# Fitting a nanobody to a HigA family antidote protein

This site poses a mixed chemical problem. Its helices and loops set hydrophobic side chains close beside acidic and basic ones, so a binder must cover greasy surface without stranding charged groups away from water. The target is an addiction module antidote protein of the HigA family from Lactobacillaceae, or possibly one domain of it.

Target sequence: MAKIPLPTIGEILQEEFMIPLSISPVALSKETTISLEQIDHILHNKLIINADISQQLGQVFHVSDNYFLKLQKDINNRKW

Starting nanobody (VHH) sequence: EVQLVESGGGVVQPGGSLRLSCAASGFTISKYVMYWYRQAAGIERELIASIRNRGSIYYVKSVKGRFTISRDNSENTMYLQMNSLRAEDTGLYYCATYEIPWESARVYTHWGQGTLVTVSS

A model of the two together, with the target as the first chain:
Amino acid sequence: MAKIPLPTIGEILQEEFMIPLSISPVALSKETTISLEQIDHILHNKLIINADISQQLGQVFHVSDNYFLKLQKDINNRKW
Amino acid sequence: EVQLVESGGGVVQPGGSLRLSCAASGFTISKYVMYWYRQAAGIERELIASIRNRGSIYYVKSVKGRFTISRDNSENTMYLQMNSLRAEDTGLYYCATYEIPWESARVYTHWGQGTLVTVSS
């Protein structure tokens, strides 16, 4: 059965991290090796965050290397 | 304890209107993103509208222009005004929110029990 998470990982990244810190997708791509296209796909839930992406996001947002990976796993394992 | 209680559902004719309420307790709704979801029979729940703690509002395309989300912070209550109702709007309507403890990588979701909306001739 398909899961409909509340919230999505893209929504969390945008609304809880990027917007409050005034970090645009362009700025995020410049501070990482994650391309603007990859960031757009993450924000629209078209790309699964892997360990490397999670590490780089953790460095930018000052959370653990696996923070976003763990959040994504938690969201994806939810029962609706 | 966080609790969400929906009300205002009922039976209406196509073209009619209903106003749903989501009464919240155990937290202050103005500090959280609040959502309306609906679930038609045989279909997974779908997001239809949200209102962020800073006030920005989102609607899915199918309800935009017909539904209006709002909140009354003094009553700790969110609303969904539904106009120009169609048969496809029939379903169980839920309000929801989430929280993330900053030091853990976990999402805690809270759902109401739902209120039934039936649009039928």
């Amino acid at each position: 059965m398909a899961k409909i998470p509340l919230p999505t990982i893209g929504e969390i990244l945008q609304e809880e991290f990027m917007i409050p810190l005034s970090i645009s997708p362009v700025a995020l791509s410049k501070e990482t090796t994650i391309s603007l296209e990859q960031i757009d796909h993450i924000l629209h839930n078209k790309l699964i965050i892997n360990a490397d992406i999670s590490q780089q996001l953790g460095q930018v947002f000052h959370v653990s290397d696996n923070y976003f990976l763990k959040l994504q796993k938690d969201i994806n394992n939810r029962k609706w | 304890e966080v609790q969400l209680v929906e009300s205002g559902g009922g039976v209406v004719q196509p073209g009619g209107s209903l106003r749903l309420s989501c009464a919240a307790s155990g937290f202050t709704i103005s500090k959280y993103v609040m959502y309306w979801y609906r679930q038609a029979a045989g279909i997974e729940r779908e997001l239809i509208a949200s209102i962020r703690n800073r006030g920005s509002i989102y609607y899915v395309k199918s309800v935009k222009g017909r539904f209006t989300i709002s909140r009354d912070n003094s009553e700790n209550t969110m609303y969904l005004q539904m106009n120009s109702l169609r048969a496809e709007d029939t379903g169980l309507y839920y309000c929801a929110t989430y929280e993330i403890p900053w030091e853990s990588a976990r999402v805690y979701t809270h759902w109401g029990q739902g209120t039934l909306v039936t649009v039928s001739s």

Numbering runs sequentially along each chain and follows no antibody scheme. All structures and effects on binding here are computed predictions, not measurements. Each design is built on and compared with the best so far, the incumbent.

## Design 1: R52→Y

R52→Y, in CDR2, seems to hurt predicted binding. The arginine lies against target E15 and forms a salt bridge with it, whereas the tyrosine variant cannot be placed reliably. Losing a positive charge beside an acidic helix may be responsible, and the starting design remains the incumbent.

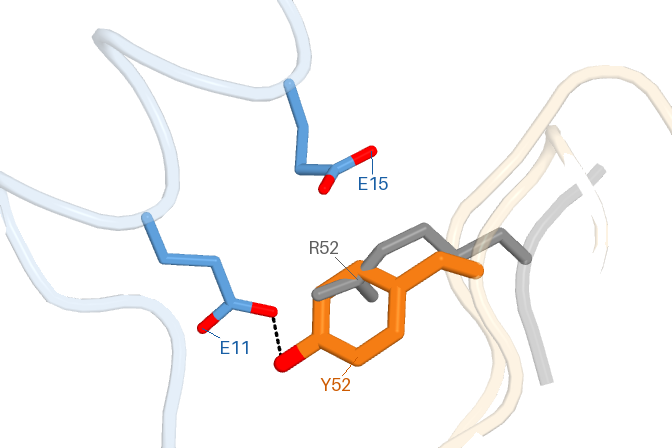
R52→Y near target E11 and E15, with the old side chain gray, the new one orange and target residues blue. The close-ups each come from a single predicted structure, whose polar contacts are dashed; the text counts only contacts that most of the models share.

## Design 2: I100→Y + A105→Y

I100→Y + A105→Y, in CDR3, is flagged for a large predicted affinity loss. Binder I100 rests against target I12 and L71, and binder A105 against target Y67, K70 and L71. The variant finds no dependable fit. The rings may crowd this patch, though neither can be blamed individually.

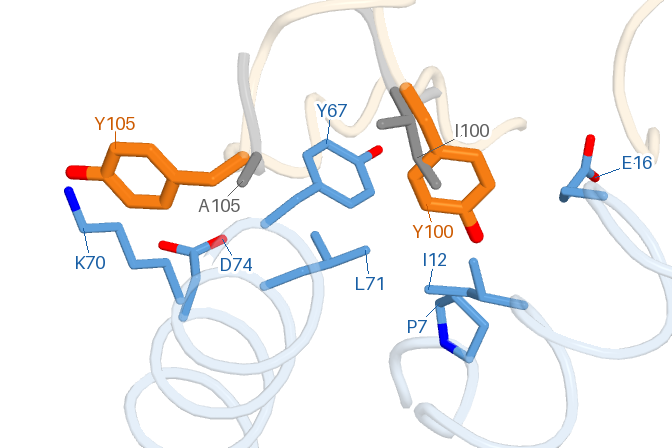
I100→Y + A105→Y among target I12, Y67, K70, L71 and their neighbours.

## Design 3: T109→V

The binder receives T109→V in CDR3, and modelled binding declines. Threonine only grazes target L6 and R78, and the variant's placement is uncertain. Valine swaps a hydroxyl for a methyl, but the contacts do not explain the loss.

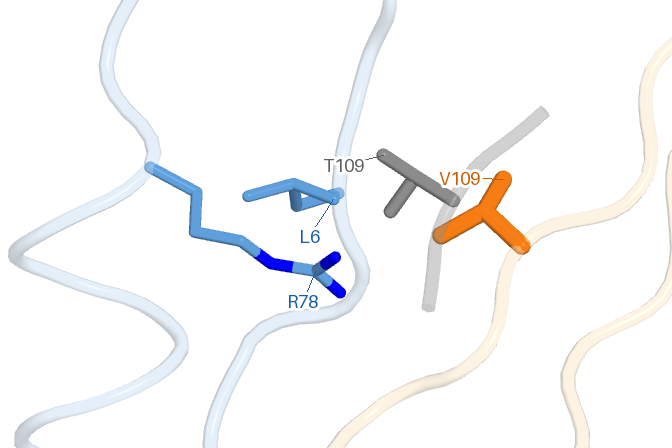
T109→V beside target L6 and R78.

## Design 4: Y108→R

Y108→R, in CDR3, is expected to weaken the complex. The tyrosine just brushes target R78, and the variant has no clear binding mode. Repulsion between the arginines is possible, but only a guess.

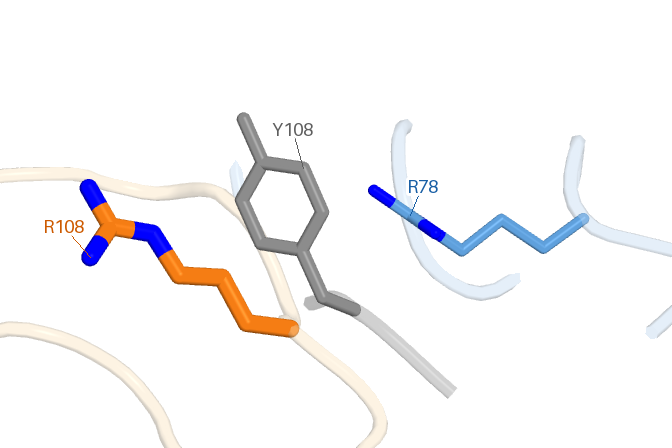
Y108→R beside target R78.

## Design 5: I100→M

With I100→M, the binder is predicted to fall far short of the incumbent. Branched isoleucine sits against target I12 and L71, while methionine yields no trustworthy arrangement. Both are hydrophobic, which suggests that shape matters here.

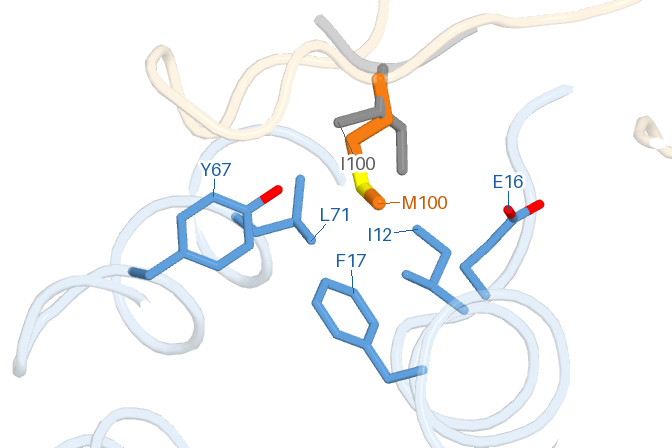
I100→M among target I12, E16, F17, Y67 and L71.

## Design 6: N53→K + T109→V

N53→K + T109→V seems to help predicted binding. In CDR2, N53 has no lasting contact, but lysine reaches target E16 to form a salt bridge. Binder V109 now settles against target L6. The framework also engages target I4, through contact with binder L47 and a hydrogen bond from binder Y37 to its backbone.

Since T109→V alone fares worse, the lysine probably drives the gain, although the changes may cooperate. Both carry forward in the new incumbent.

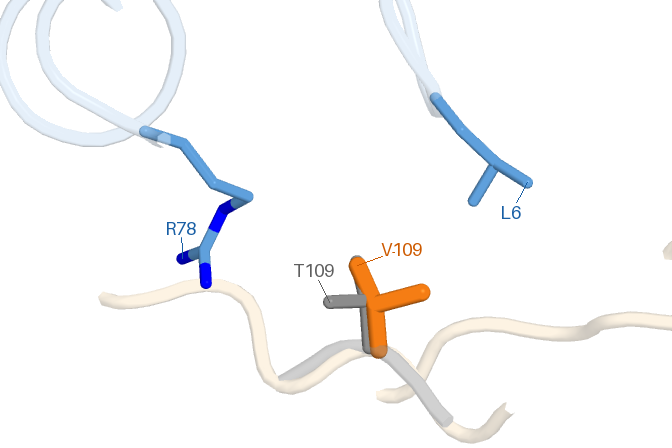
T109→V with target L6 and R78.

## Design 7: I100→Y + A105→Y

On this incumbent, I100→Y + A105→Y signals a large loss of computed affinity. Binder I100 meets target I12 and L71, and binder A105 meets target Y67 and K70. The tyrosines again leave the pose unresolved, consistent with too little room.

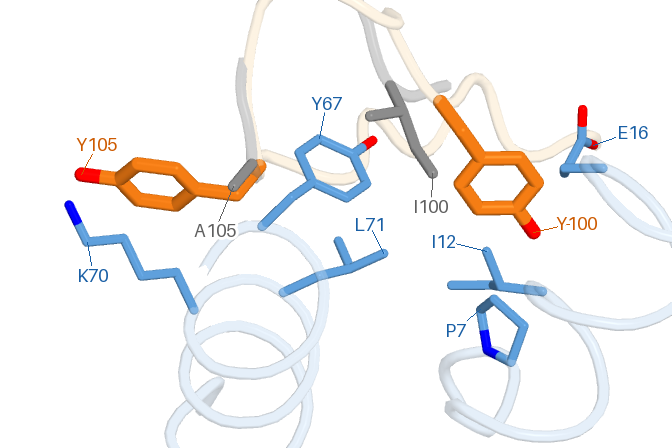
I100→Y + A105→Y with target P7, I12, E16, Y67, K70 and L71.

## Design 8: R52→Y + V107→N

The changes R52→Y + V107→N bring a steep decline in modelled binding. In the incumbent, R52 forms salt bridges with target E11 and E15. V107 in CDR3 nestles against target P7 and I75, with backbone hydrogen bonds to target D74 and R78. No convincing complex emerges for the variant. Polar asparagine plausibly suits that hydrophobic spot poorly, but it is not tested alone.

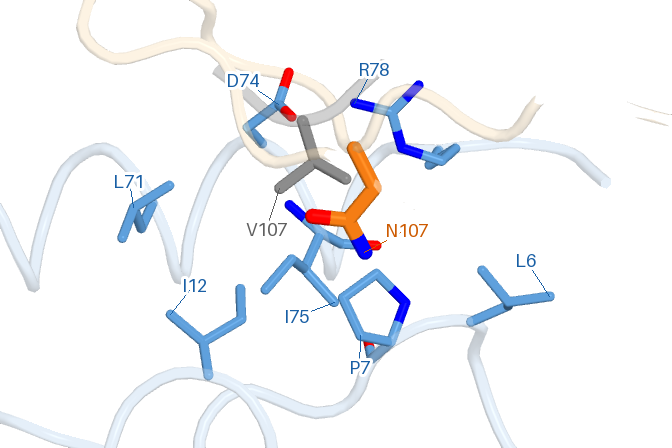
V107→N laid onto the incumbent's pose, among target P7, D74, I75, R78 and their neighbours.

## Design 9: R52→T

R52→T is expected to leave the complex about as strong. Threonine touches target E15 but gives up the salt bridges to it and to target E11. The framework contacts with target I4 also go, as does that of binder Y98 with target L6. The charge at position 52 appears dispensable here, perhaps because binder K53 supplies one nearby. The incumbent stays.

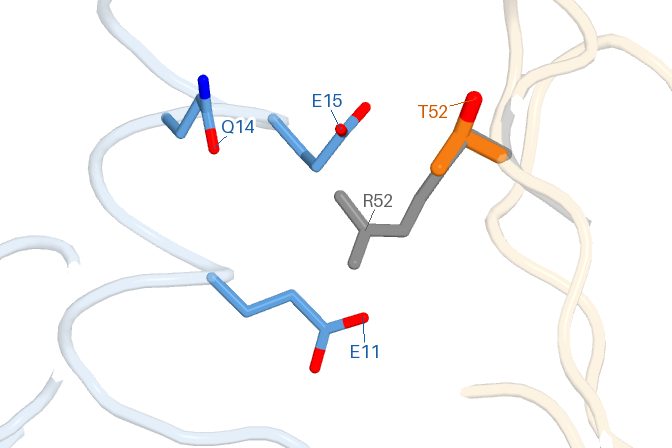
R52→T near target E11, Q14 and E15.

## Design 10: Y98→A

Carrying Y98→A in CDR3, the binder is predicted to trail the incumbent badly. The tyrosine contacts target L6, P7, I12 and E16 and hydrogen bonds to that glutamate. Alanine leaves the docking uncertain, presumably because both ring and hydroxyl are gone.

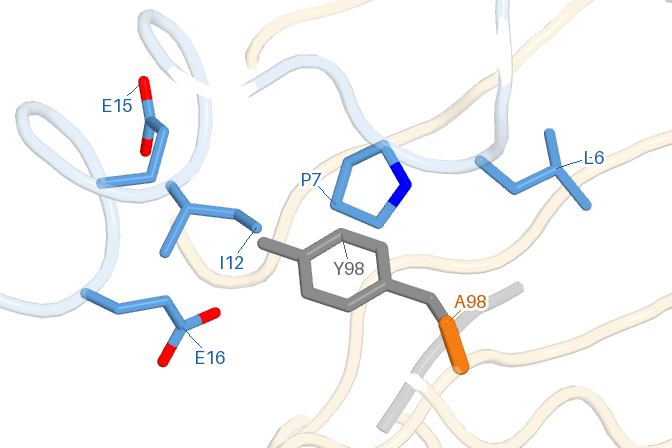
Y98→A among target L6, P7, I12, E15 and E16.

## Design 11: Y35→V

Y35→V, in CDR1, appears to harm computed binding. Tyrosine leans on target L6 and E11 and hydrogen bonds to the latter. Valine, probably too short, keeps no consistent contact. Framework Y37 and E44 also lose their hold on target K3, I4 and L6. New backbone hydrogen bonds, joining binder K53 to target E15 and binder P101 to target Y67, evidently do not compensate.

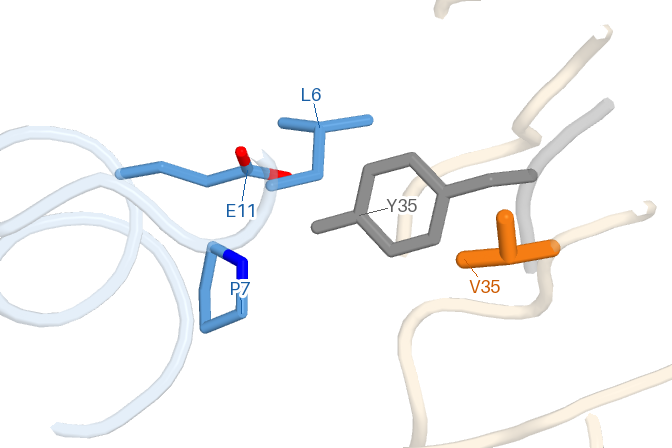
Y35→V near target L6, P7 and E11.

## Design 12: Y98→L

Y98→L is flagged for a large drop in predicted affinity, and the variant cannot be positioned with confidence. Leucine can neither hydrogen bond to target E16 through its side chain nor offer a flat ring to target L6, P7 and I12. Hydrophobicity alone seems insufficient.

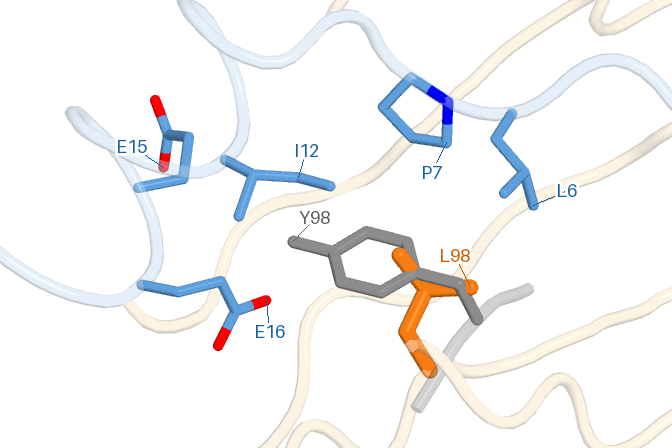
Y98→L among target L6, P7, I12, E15 and E16.

## Design 13: R52→Y

The binder receives R52→Y, and modelled binding improves. Tyrosine keeps arginine's contact with target E11 and E15, replacing the salt bridges with a hydrogen bond to target E11.

The same change loses in design 1, where the binder lacks K53 and V109. Plausibly, once lysine provides the charge, position 52 is free to take a ring. This design becomes the incumbent.

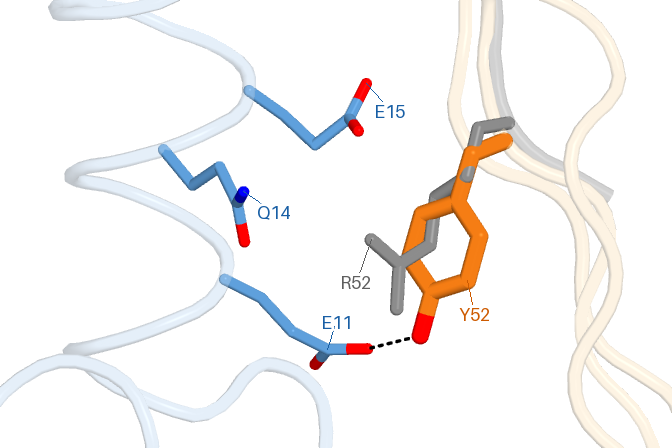
R52→Y near target E11, Q14 and E15.

## Design 14: Y108→R

Y108→R is expected to leave binding essentially unchanged. Neither side chain holds a contact with the target. Binder Y108 no longer brushes target R78, which may be why the penalty of design 4 disappears. The change is not kept.

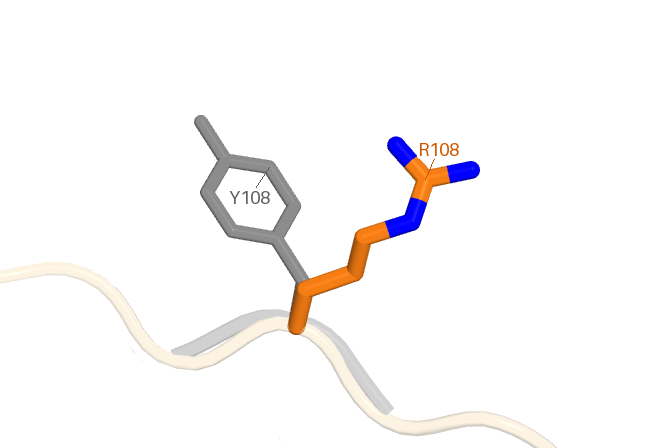
Y108→R, with no target residue close enough to draw.

## Design 15: R106→L

With R106→L in CDR3, the binder is predicted to underperform the incumbent. Arginine forms a salt bridge with target D74, whereas leucine merely rests against it. The likely cost is leaving that carboxylate without its charged partner.

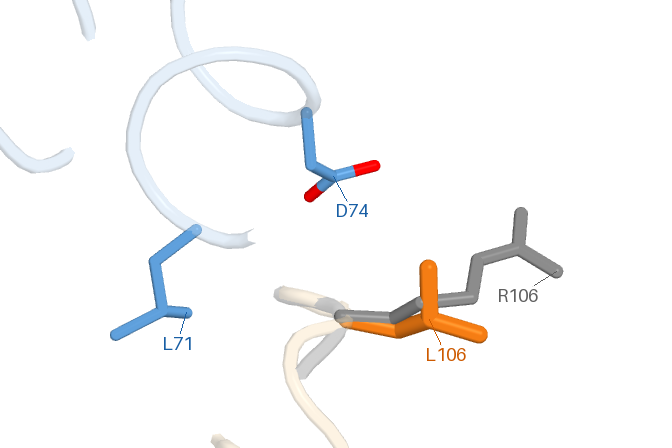
R106→L near target L71 and D74.

## Design 16: K53→N

K53→N seems to damage predicted binding severely. It removes the charge that pairs with target E16, and no reliable pose remains. This reversal isolates the lysine's importance in a binder carrying Y52, and supports the idea that CDR2 needs a positive charge facing the glutamates.

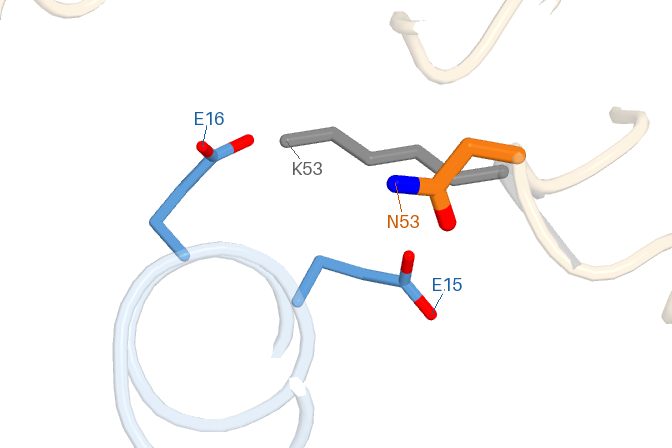
K53→N laid onto the incumbent's pose, near target E15 and E16.

## Design 17: Y52→H

Y52→H signals a loss of computed affinity. Histidine touches and hydrogen bonds to target E15 but lacks tyrosine's contact and hydrogen bond with target E11. Its shorter reach may be the cause, and added contact between binder R106 and target D74 does not offset the loss.

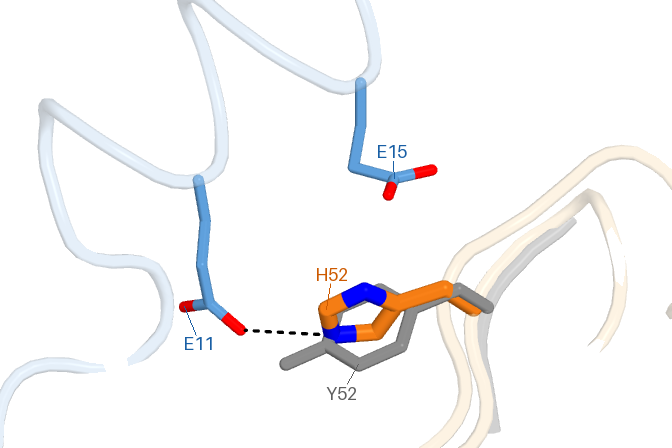
Y52→H near target E11 and E15.

## Design 18: P101→L

The change P101→L is made in CDR3, and the predicted outcome is stronger binding. Proline has no persistent contact and leucine only skims target Y67, so the effect is probably indirect. Binder W102 gains contact with target Y67, and binder R106 with target D74. Meanwhile, binder I100 leaves target I12 and L71 for target E16. Removing proline's backbone constraint may let the loop resettle, and the change is kept.

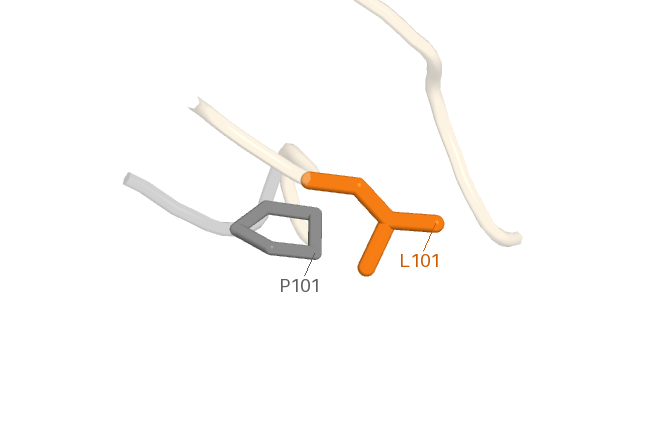
P101→L, with no target residue close enough to draw.

## R52→Y + N53→K + P101→L + T109→V

The best design of the series carries these four changes. It is predicted to bind far better than the start, and its interface is modelled with confidence.

Final sequence: EVQLVESGGGVVQPGGSLRLSCAASGFTISKYVMYWYRQAAGIERELIASIYKRGSIYYVKSVKGRFTISRDNSENTMYLQMNSLRAEDTGLYYCATYEILWESARVYVHWGQGTLVTVSS

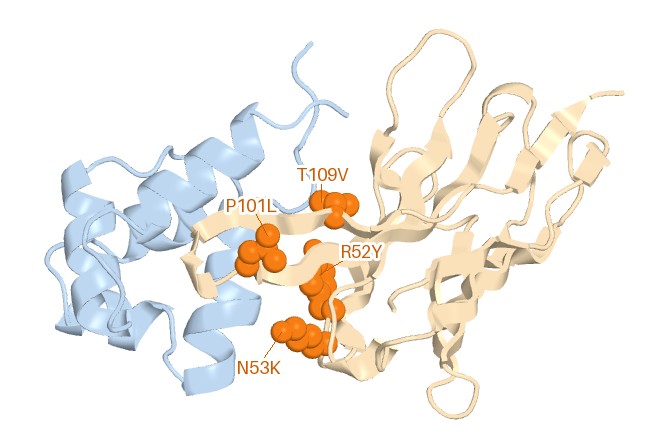
The whole final complex, with the target pale blue, the binder pale orange and side chains that differ from the start as orange spheres.

## What this target wants from a binder

Along the target's acidic E11, E15 and E16, the predictions favor tyrosines at binder positions 35, 52 and 98, each combining surface contact with a hydrogen bond, and lysine at 53 for a salt bridge. They also favor binder R106 opposite target D74.

The modelled hydrophobic contacts come from binder Y35, Y37, V109 and W111 around target L6, binder V107 against target P7 and I75, and binder W102 and A105 around target Y67. In CDR3, isoleucine is preferred at 100, and leucine over proline at 101.

The predictions argue against shrinking binder Y35 or Y98, and against histidine at 52, methionine at 100 or leucine at 106. They also disfavor paired tyrosines at 100 and 105, probably asparagine at 107, and leaving both 52 and 53 without a positive charge.